# Tuning an antibody against a GntR-type helix-turn-helix protein

The target is an HTH gntR-type domain-containing protein from Micromonosporaceae.

Target sequence: MPAYTKKQRLIDTLTERIESGEYPPGAKLPSGTELCAEFDVSRQVVRSAIDWLKARGLVEGAPGAGVFVRGGQ

Starting antibody Fv, numbered sequentially along each chain: VH: QVQLVQSGAEVKKPGSSVKVSCKASGGTFSFAVIHWVRQAPGQGLEYLGYINPFYDYTNYNEKFKGRVTITADKSTSTAYMELSSLRSEDTAVYYCARRESDPDFRFDFYWGQGTMVTVSS VL: DVVMTQSPLSLPVTLGQPASISCRSSQSLDDGIGLHSLYWFQQRPGQSPRRLIYKVSFLDSGVPDRFSGSGSGTDFTLKISRVEAEDVGVYYCMQRRLQFRTFGQGTKLEIK

The predicted pose of the binder on its target:
């Protein structure tokens, strides 16, 4: 069985929430602090996961405002 | 523990509309996605769409676009699915289902008991 | 459109024997991190559906470990190591891509 890292768990959970509509288009994701607490992961892991989601086109950052699910207008 | 209770069975004529309710208790309704699925007699499951009550966001299966409307009333913790221009092939059991987010993906899926809608002339 | 095809559609099984259900998708369900958006549901006679398995192989809470899921890409399998009387019902695979969900036709498991 493949290992399920904390980073993979975070990415997969956030991806699922976006795809299921728990975070619909235009929704703001929880803050980095909130994600660290919820997933019991470091800031570095959260940053890496968010960068991965951005690279897939699922989310986008708004400086000073947070990270948002793409497709909201 | 979350429970979903749906409205009672309905008999409808072709061309009319039906509105099925799904009342949630024992959880936080405002942040839960409510899914709607139907099952024609002797057939498989067919997905209709969902509502996110927190964002008031809906998403529909294209097959039903223009005929299905999903809404929610946060004050009563109730979601609704309305299907218009009913046809005999819309005869089915209609289910609501809810899932809460869980970092470990082990959260149970909660289903309503189903609502039989019969469309006959 | 993603089409989900189950095999067999009818599965009579002797109590205590293994059962295996196949599900094929018309497109890859790989999510880019080595997991797949493939789920299994059980519907016992006269009951609402129940999710058994999440993302190919993860068992939902309270699901007995005689159930297992496997597969990747377009081919997936649900197995029951020893069928019990309570396992009678219809089993559905479901995919989720881009917020749009489709179910397989279902596999009816019966005790013969």
């Amino acid at each position: 069985m493949p290992a399920y890292t904390k980073k993979q768990r975070l990415i997969d959970t956030l991806t699922e929430r976006i795809e299921s509509g728990e975070y619909p288009p235009g929704a703001k994701l929880p803050s980095g602090t909130e994600l660290c607490a919820e997933f019991d992961v470091s800031r570095q892991v959260v940053r890496s996961a968010i960068d991965w989601l951005k690279a897939r086109g699922l989310v986008e950052g708004a400086p000073g405002a947070g990270v948002f699910v793409r497709g909201g207008q | 523990q979350v429970q979903l209770v749906q409205s009672g069975a309905e008999v409808k004529k072709p061309g009319s509309s039906v509105k099925v309710s799904c009342k949630a208790s024992g959880g936080t309704f405002s942040f839960a996605v409510i899914h709607w699925v139907r099952q024609a007699p002797g057939q498989g499951l067919e997905y209709l769409g969902y509502i996110n009550p927190f964002y008031d966001y809906t998403n529909y299966n294209e097959k039903f676009k223009g005929r299905v409307t999903i809404t929610a009333d946060k004050s009563t913790s109730t979601a609704y699915m309305e299907l218009s221009s009913l046809r005999s092939e819309d005869t089915a059991v209609y289910y609501c289902a809810r899932r809460e987010s869980d970092p470990d993906f082990r959260f149970d899926f909660y289903w309503g008991q189903g609502t039989m809608v019969t469309v006959s002339s | 459109d993603v089409v989900m095809t189950q095999s067999p559609l009818s599965l009579p099984v002797t109590l205590g024997q293994p059962a295996s259900i196949s599900c094929r998708s018309s497109q890859s369900l790989d999510d880019g991190i080595g997991l797949h958006s493939l789920y299994w549901f059980q519907q016992r006679p006269g009951q609402s559906p129940r999710r058994l398995i999440y993302k190919v192989s993860f068992l939902d809470s309270g699901v007995p470990d005689r159930f297992s899921g496997s597969g990747s890409g377009t081919d997936f399998t649900l197995k029951i190591s020893r069928v019990e009387a309570e396992d009678v019902g219809v089993y559905y695979c479901m995919q989720r891509r881009l917020q749009f969900r489709t179910f397989g036709q279902g596999t009816k498991l019966e005790i013969k």

Every structure here is predicted, and every verdict on binding is computed from those models rather than measured.

## The heavy-chain loops and CDR-L1

The first mutant pairs heavy-chain S101K with light-chain G32R, and it ranks below the starting design, our initial incumbent. Heavy-chain Ser101 originally grazes target Arg17 and Glu22, while light-chain Gly32 just reaches target Trp52. The mutant cannot be placed reliably, so we can only infer that long, positive side chains fit poorly at one or both sites.

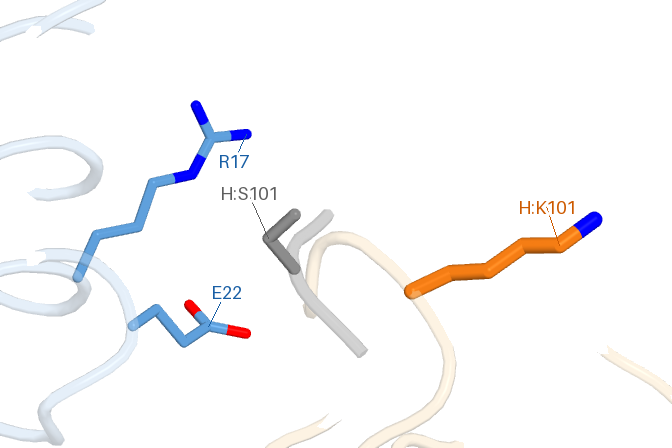
Heavy-chain S101K is overlaid on the incumbent's pose near target Arg17 and Glu22, with the old side chain gray, the new one orange and target residues blue. In every panel, a dashed line is a polar contact in that particular model; the text goes by what most predictions agree on, which may be fewer bonds.

Heavy-chain Y55A with light-chain D31E/G32E/L35I scores far below the incumbent. Heavy-chain Tyr55 had rested against target Pro24 and Ala27, and light-chain Leu35 against target Tyr4 and Asp12. No dependable complex emerges. Losing the ring may hurt, as may adding negative charge beside light-chain Asp31, already close to target Asp12.

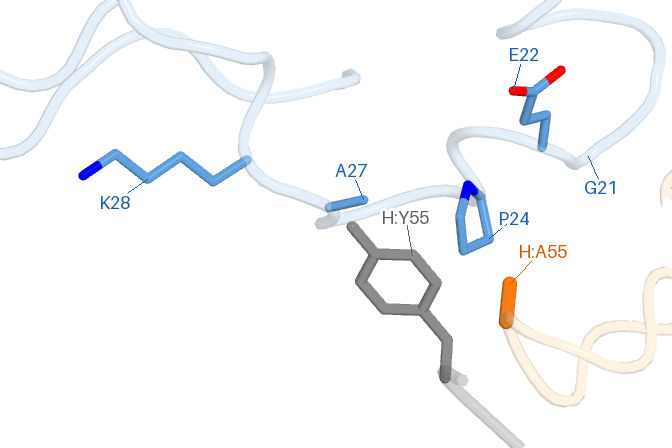
Heavy-chain Y55A appears with target Pro24, Ala27 and Lys28.

Light-chain G32P/I33F is predicted to impair binding. The incumbent's light-chain Ile33 nestles against target Ile11, Asp12 and Trp52. A rigid proline beside a bulkier ring could distort that fit, though the mutant's placement is too uncertain to tell.

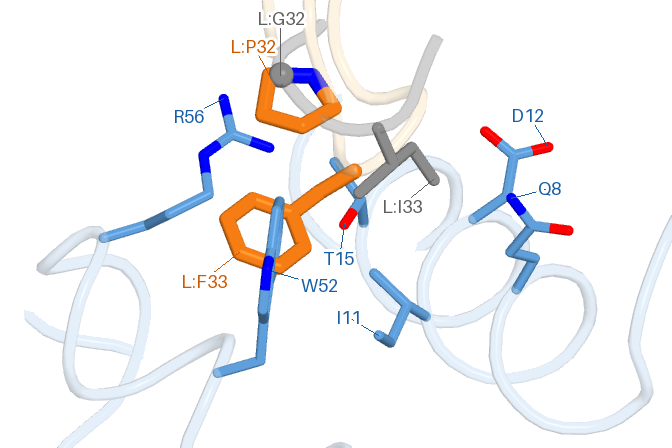
Light-chain G32P/I33F is laid onto the incumbent's pose beside target Ile11, Asp12 and Trp52.

## Around target Asp12, Glu16 and Glu19

With heavy-chain N52S/F109V and light-chain D31E/L98N, the modelled interaction gets stronger. Light-chain Asn98 uses its backbone to hydrogen-bond to target Glu19, where leucine had no lasting contact. Elsewhere, light-chain Arg96 gains a salt bridge to that glutamate, and heavy-chain Ser101 a hydrogen bond to target Arg17.

Heavy-chain Ser52 keeps the bond to the target backbone at Gly21 but loses it at Glu22. Light-chain Glu31 still bonds to target Arg56 while lying near the target's like-charged Asp12 and now Glu16, and heavy-chain position 109 stays out of steady contact. The new polar links plausibly outweigh the costs, but no single replacement can take the credit. All four carry forward.

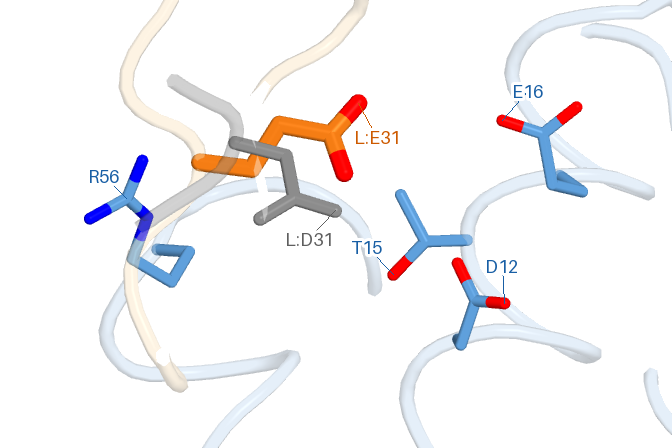
Light-chain D31E is shown among target Asp12, Thr15, Glu16 and Arg56.

Heavy-chain D102L plus light-chain I33R ranks higher than this new incumbent. Like the isoleucine before it, light-chain Arg33 contacts target Gln8 and Trp52, but it trades packing against target Ile11 for a salt bridge to target Asp12. Heavy-chain Leu102 brushes target Thr13 and Arg17, where aspartate had no regular partner, and heavy-chain Tyr55 gains contacts with target Tyr23 and the Lys28 backbone. Both replacements make the binder less negative, which may suit this acidic surface, and both are kept.

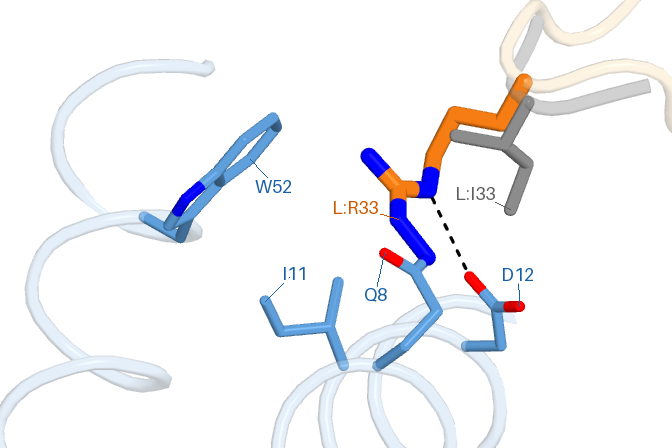
Light-chain I33R is drawn near target Gln8, Asp12 and Trp52, with the old binder laid onto the new pose.

On its own, light-chain Y39N is predicted to improve binding. The tyrosine had hydrogen-bonded to target Glu16, whereas the shorter asparagine makes no consistent contact. Heavy-chain Ser101 gains a backbone bond to target Arg17, and light-chain Arg96 loses its bond to the backbone of target Glu19. These contacts do not clearly explain the gain, but they show that an interface hydrogen bond can be expendable. The replacement joins the incumbent.

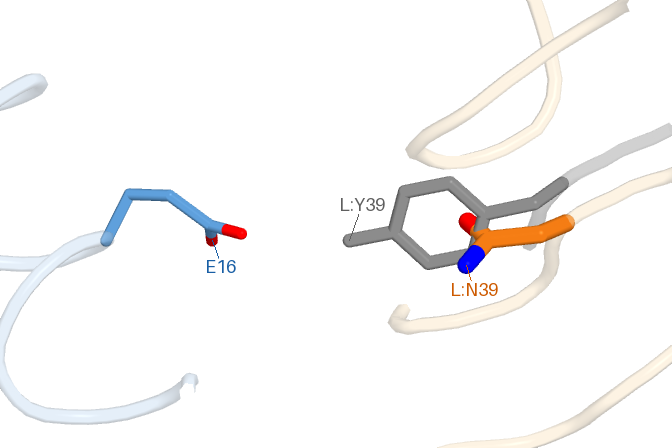
Light-chain Y39N is pictured with target Glu16.

## CDR-H3 and its neighbours

Heavy-chain Y55V/R99Y ranks far worse. In the incumbent, heavy-chain Tyr55 lies across target Tyr23, Pro24 and Ala27 and bonds to the Lys28 backbone, while heavy-chain Arg99 forms a salt bridge with target Glu16 and a hydrogen bond with target Ser20. The mutant has no trustworthy pose, but valine lacks tyrosine's reach and hydroxyl, and tyrosine lacks arginine's charge.

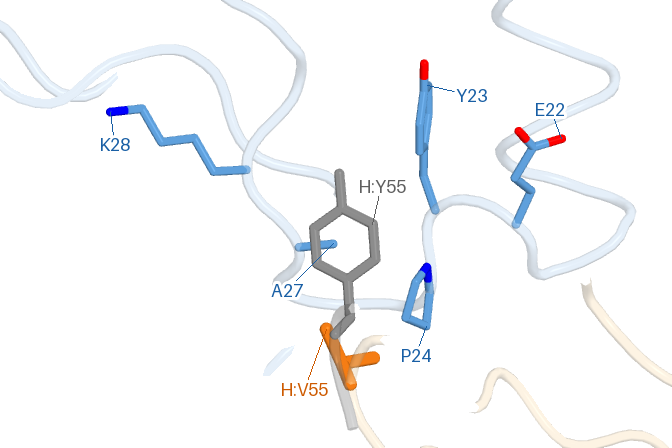
Heavy-chain Y55V is seen alongside target Tyr23, Pro24, Ala27 and Lys28.

For heavy-chain R99Y/D104Y, the modelled interaction gets weaker. Heavy-chain Tyr99 swaps the salt bridge to target Glu16 for a hydrogen bond and leans on target Ser20 and Glu22. Heavy-chain Tyr104 settles against target Arg9, which aspartate only skimmed, while heavy-chain Ser101 loses its backbone bond to target Arg17. The added packing apparently fails to repay the polar losses. Since R99Y appears here with a smaller penalty, Y55V probably contributed to the previous drop.

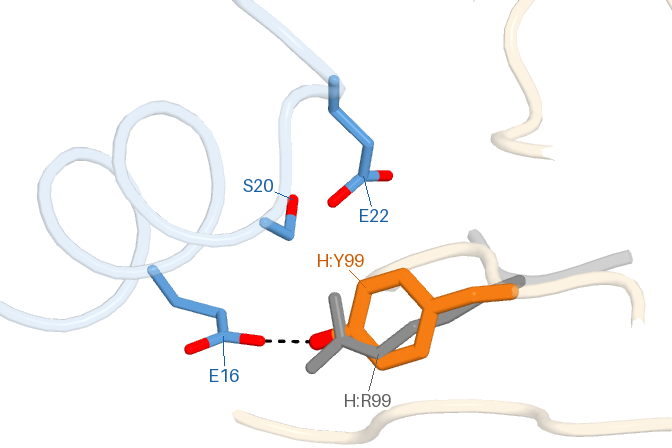
Heavy-chain R99Y appears with target Glu16, Ser20 and Glu22.

Combining heavy-chain S101E with light-chain R96E is predicted to impair binding severely. The serine had hydrogen-bonded to target Arg17 and Glu22 through both backbone and side chain, and the arginine had paired with target Glu16 while touching Glu19 and Ser20. The new arrangement is unresolved, but reversing a charge beside those target glutamates likely brings repulsion, and the serine's network may suffer too.

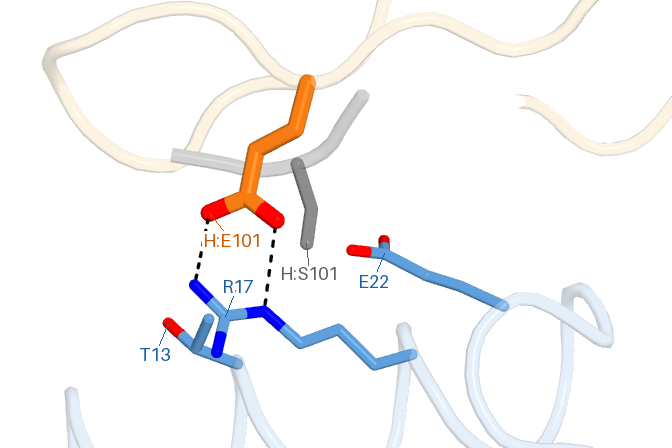
Heavy-chain S101E is shown near target Thr13, Arg17 and Glu22.

Heavy-chain Y57I/L102W/F105S with light-chain R96S ranks much lower than the incumbent. This removes the heavy-chain Tyr57 ring from target Pro24 and Pro25, the heavy-chain Phe105 ring from target Tyr4 and Asp12, and the light-chain Arg96 charge from target Glu16. It also puts tryptophan where leucine made only glancing contact. Without a reliable model, the blame cannot be divided.

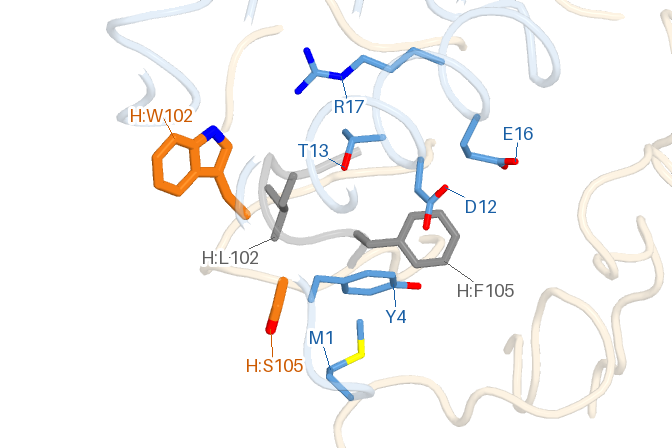
Heavy-chain L102W/F105S is superimposed on the incumbent's pose near target Tyr4, Asp12, Thr13 and Arg17.

A mutant carrying heavy-chain S101Y and light-chain R33S scores far below the incumbent. The light-chain arginine, by now simply resting against target Trp52, loses most of its length. Meanwhile a large ring displaces the small serine bonded to target Arg17 and Glu22. Crowding is a reasonable guess, though no clear binding geometry supports it.

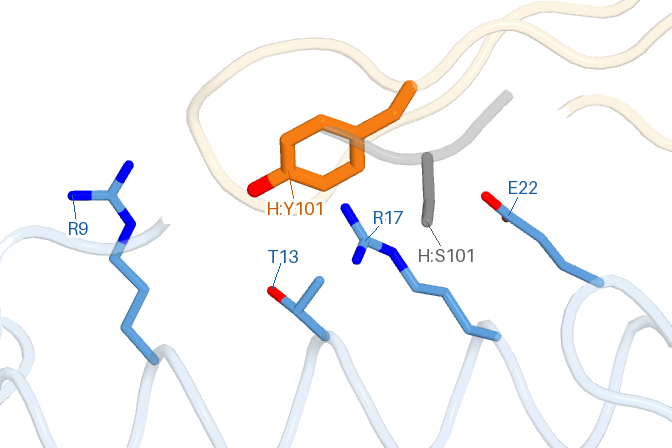
Heavy-chain S101Y is drawn with target Arg9, Thr13, Arg17 and Glu22.

Heavy-chain V33Y/S101D makes the modelled interaction much weaker. Both original residues contact target Glu22, the valine by packing and the serine by hydrogen bonding. Tyrosine could crowd that glutamate and aspartate could repel it, although the mutant's position is again uncertain.

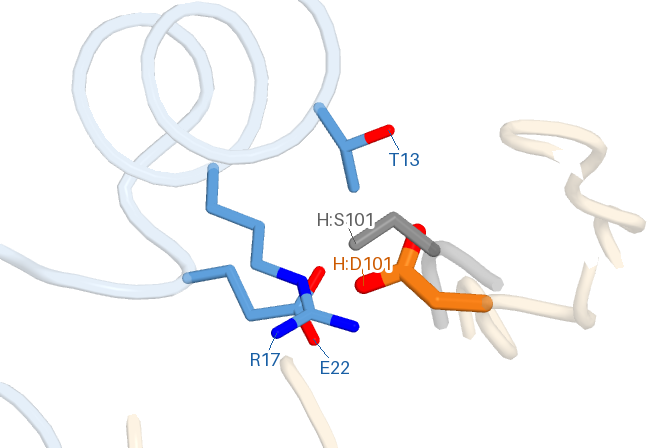
Heavy-chain S101D is overlaid on the incumbent's pose beside target Thr13, Arg17 and Glu22.

## The heavy chain from target Glu16 to Pro25

Heavy-chain Y57L/R99Q scores above the incumbent. Heavy-chain Leu57 holds on to target Pro24 and releases Pro25. Heavy-chain Gln99 hydrogen-bonds to target Glu16, giving up arginine's salt bridge and its bond to target Ser20, and light-chain Lys55 also loses its bridge to target Glu16.

In exchange, heavy-chain Val33 now presses against target Ser20 and Gly21, and heavy-chain His35 bonds to the target's Ser20 backbone. The smaller side chains may let this stretch of the target sit closer. Both replacements are carried forward.

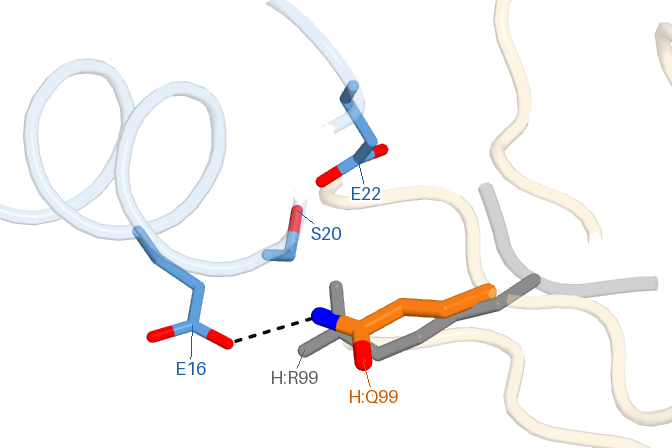
Heavy-chain R99Q is pictured with target Glu16, Ser20 and Glu22.

The reversion, heavy-chain L57Y, ranks lower. Tyrosine regains target Pro25, and the salt bridge from light-chain Lys55 to target Glu16 returns. However, heavy-chain Val33 and His35 lose target Ser20, and heavy-chain Tyr50 loses target Pro24. This isolates a preference for leucine when heavy-chain Gln99 is present, probably because of how it lets its neighbours fit.

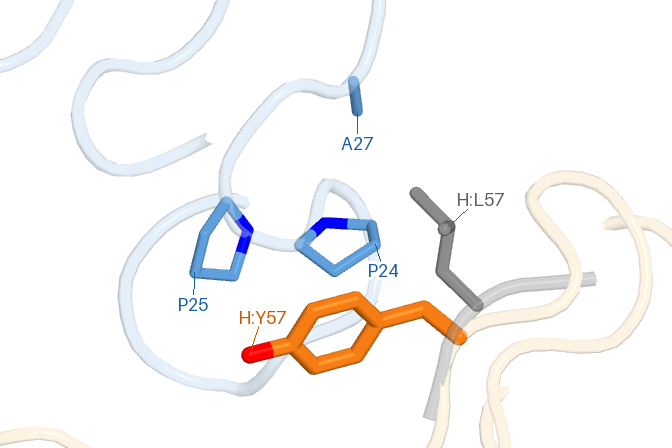
Heavy-chain L57Y is shown beside target Pro24, Pro25 and Ala27.

Heavy-chain F31Y/L57Y is predicted to impair binding as well. Either ring at heavy-chain position 31 only grazes target Glu22. Heavy-chain Tyr57 again reaches target Pro25 while the same neighbours lose target Ser20 and Pro24, so the added hydroxyl does not appear to offset the reversion.

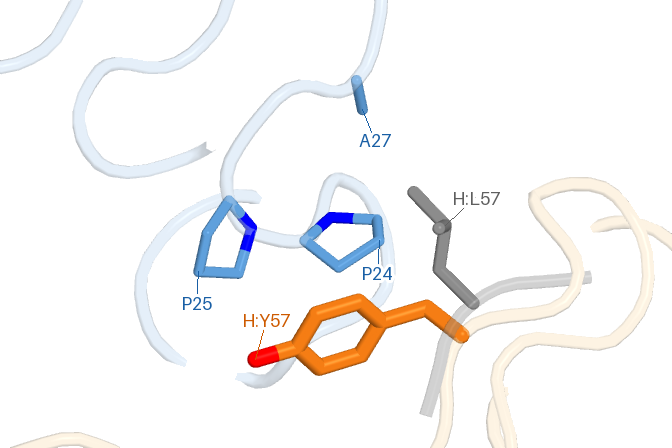
Heavy-chain L57Y, here in the double mutant, appears with target Pro24, Pro25 and Ala27.

## The whole interface

The best design carries heavy-chain N52S/Y57L/R99Q/D102L/F109V and light-chain D31E/I33R/Y39N/L98N. It ranks far better than the starting antibody, and its interface is predicted with confidence.

Final sequence: VH: QVQLVQSGAEVKKPGSSVKVSCKASGGTFSFAVIHWVRQAPGQGLEYLGYISPFYDLTNYNEKFKGRVTITADKSTSTAYMELSSLRSEDTAVYYCARQESLPDFRFDVYWGQGTMVTVSS VL: DVVMTQSPLSLPVTLGQPASISCRSSQSLDEGRGLHSLNWFQQRPGQSPRRLIYKVSFLDSGVPDRFSGSGSGTDFTLKISRVEAEDVGVYYCMQRRNQFRTFGQGTKLEIK

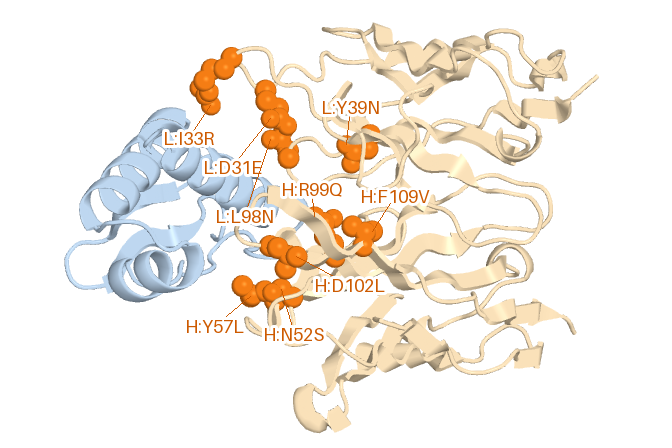
The whole final complex shows the target in pale blue and the binder in pale orange, with side chains that differ from the start as orange spheres.

Along the target's Ser20 to Lys28 stretch, the predictions favor close packing backed by hydrogen bonds to the target backbone. Heavy-chain Val33, His35, Tyr50, Ser52 and Tyr55 provide these. The preferred combination keeps tyrosine at heavy-chain position 55 but uses leucine at 57, even though a ring there touches more of the target.

At target Glu16 and Glu19, the models favor positive or hydrogen-bonding partners. Light-chain Arg51, Lys55 and Arg96 supply the salt bridges, and a neutral glutamine suffices at heavy-chain position 99 alongside Leu57. Light-chain Gln99 and Arg101 bond to the nearby target backbone. In heavy-chain CDR-H3, small, polar Ser101 engages target Arg17 and Glu22, while Pro103, Phe105 and Phe107 lay nonpolar surfaces against the target's helices.

The predictions argue against bulky or charged residues at heavy-chain position 101, shrinking heavy-chain Tyr55, putting tyrosine at heavy-chain position 99, and replacing light-chain Gly32 or Arg96. Each of these warnings comes from mutants with several replacements, so it reflects a recurring pattern rather than an isolated cause.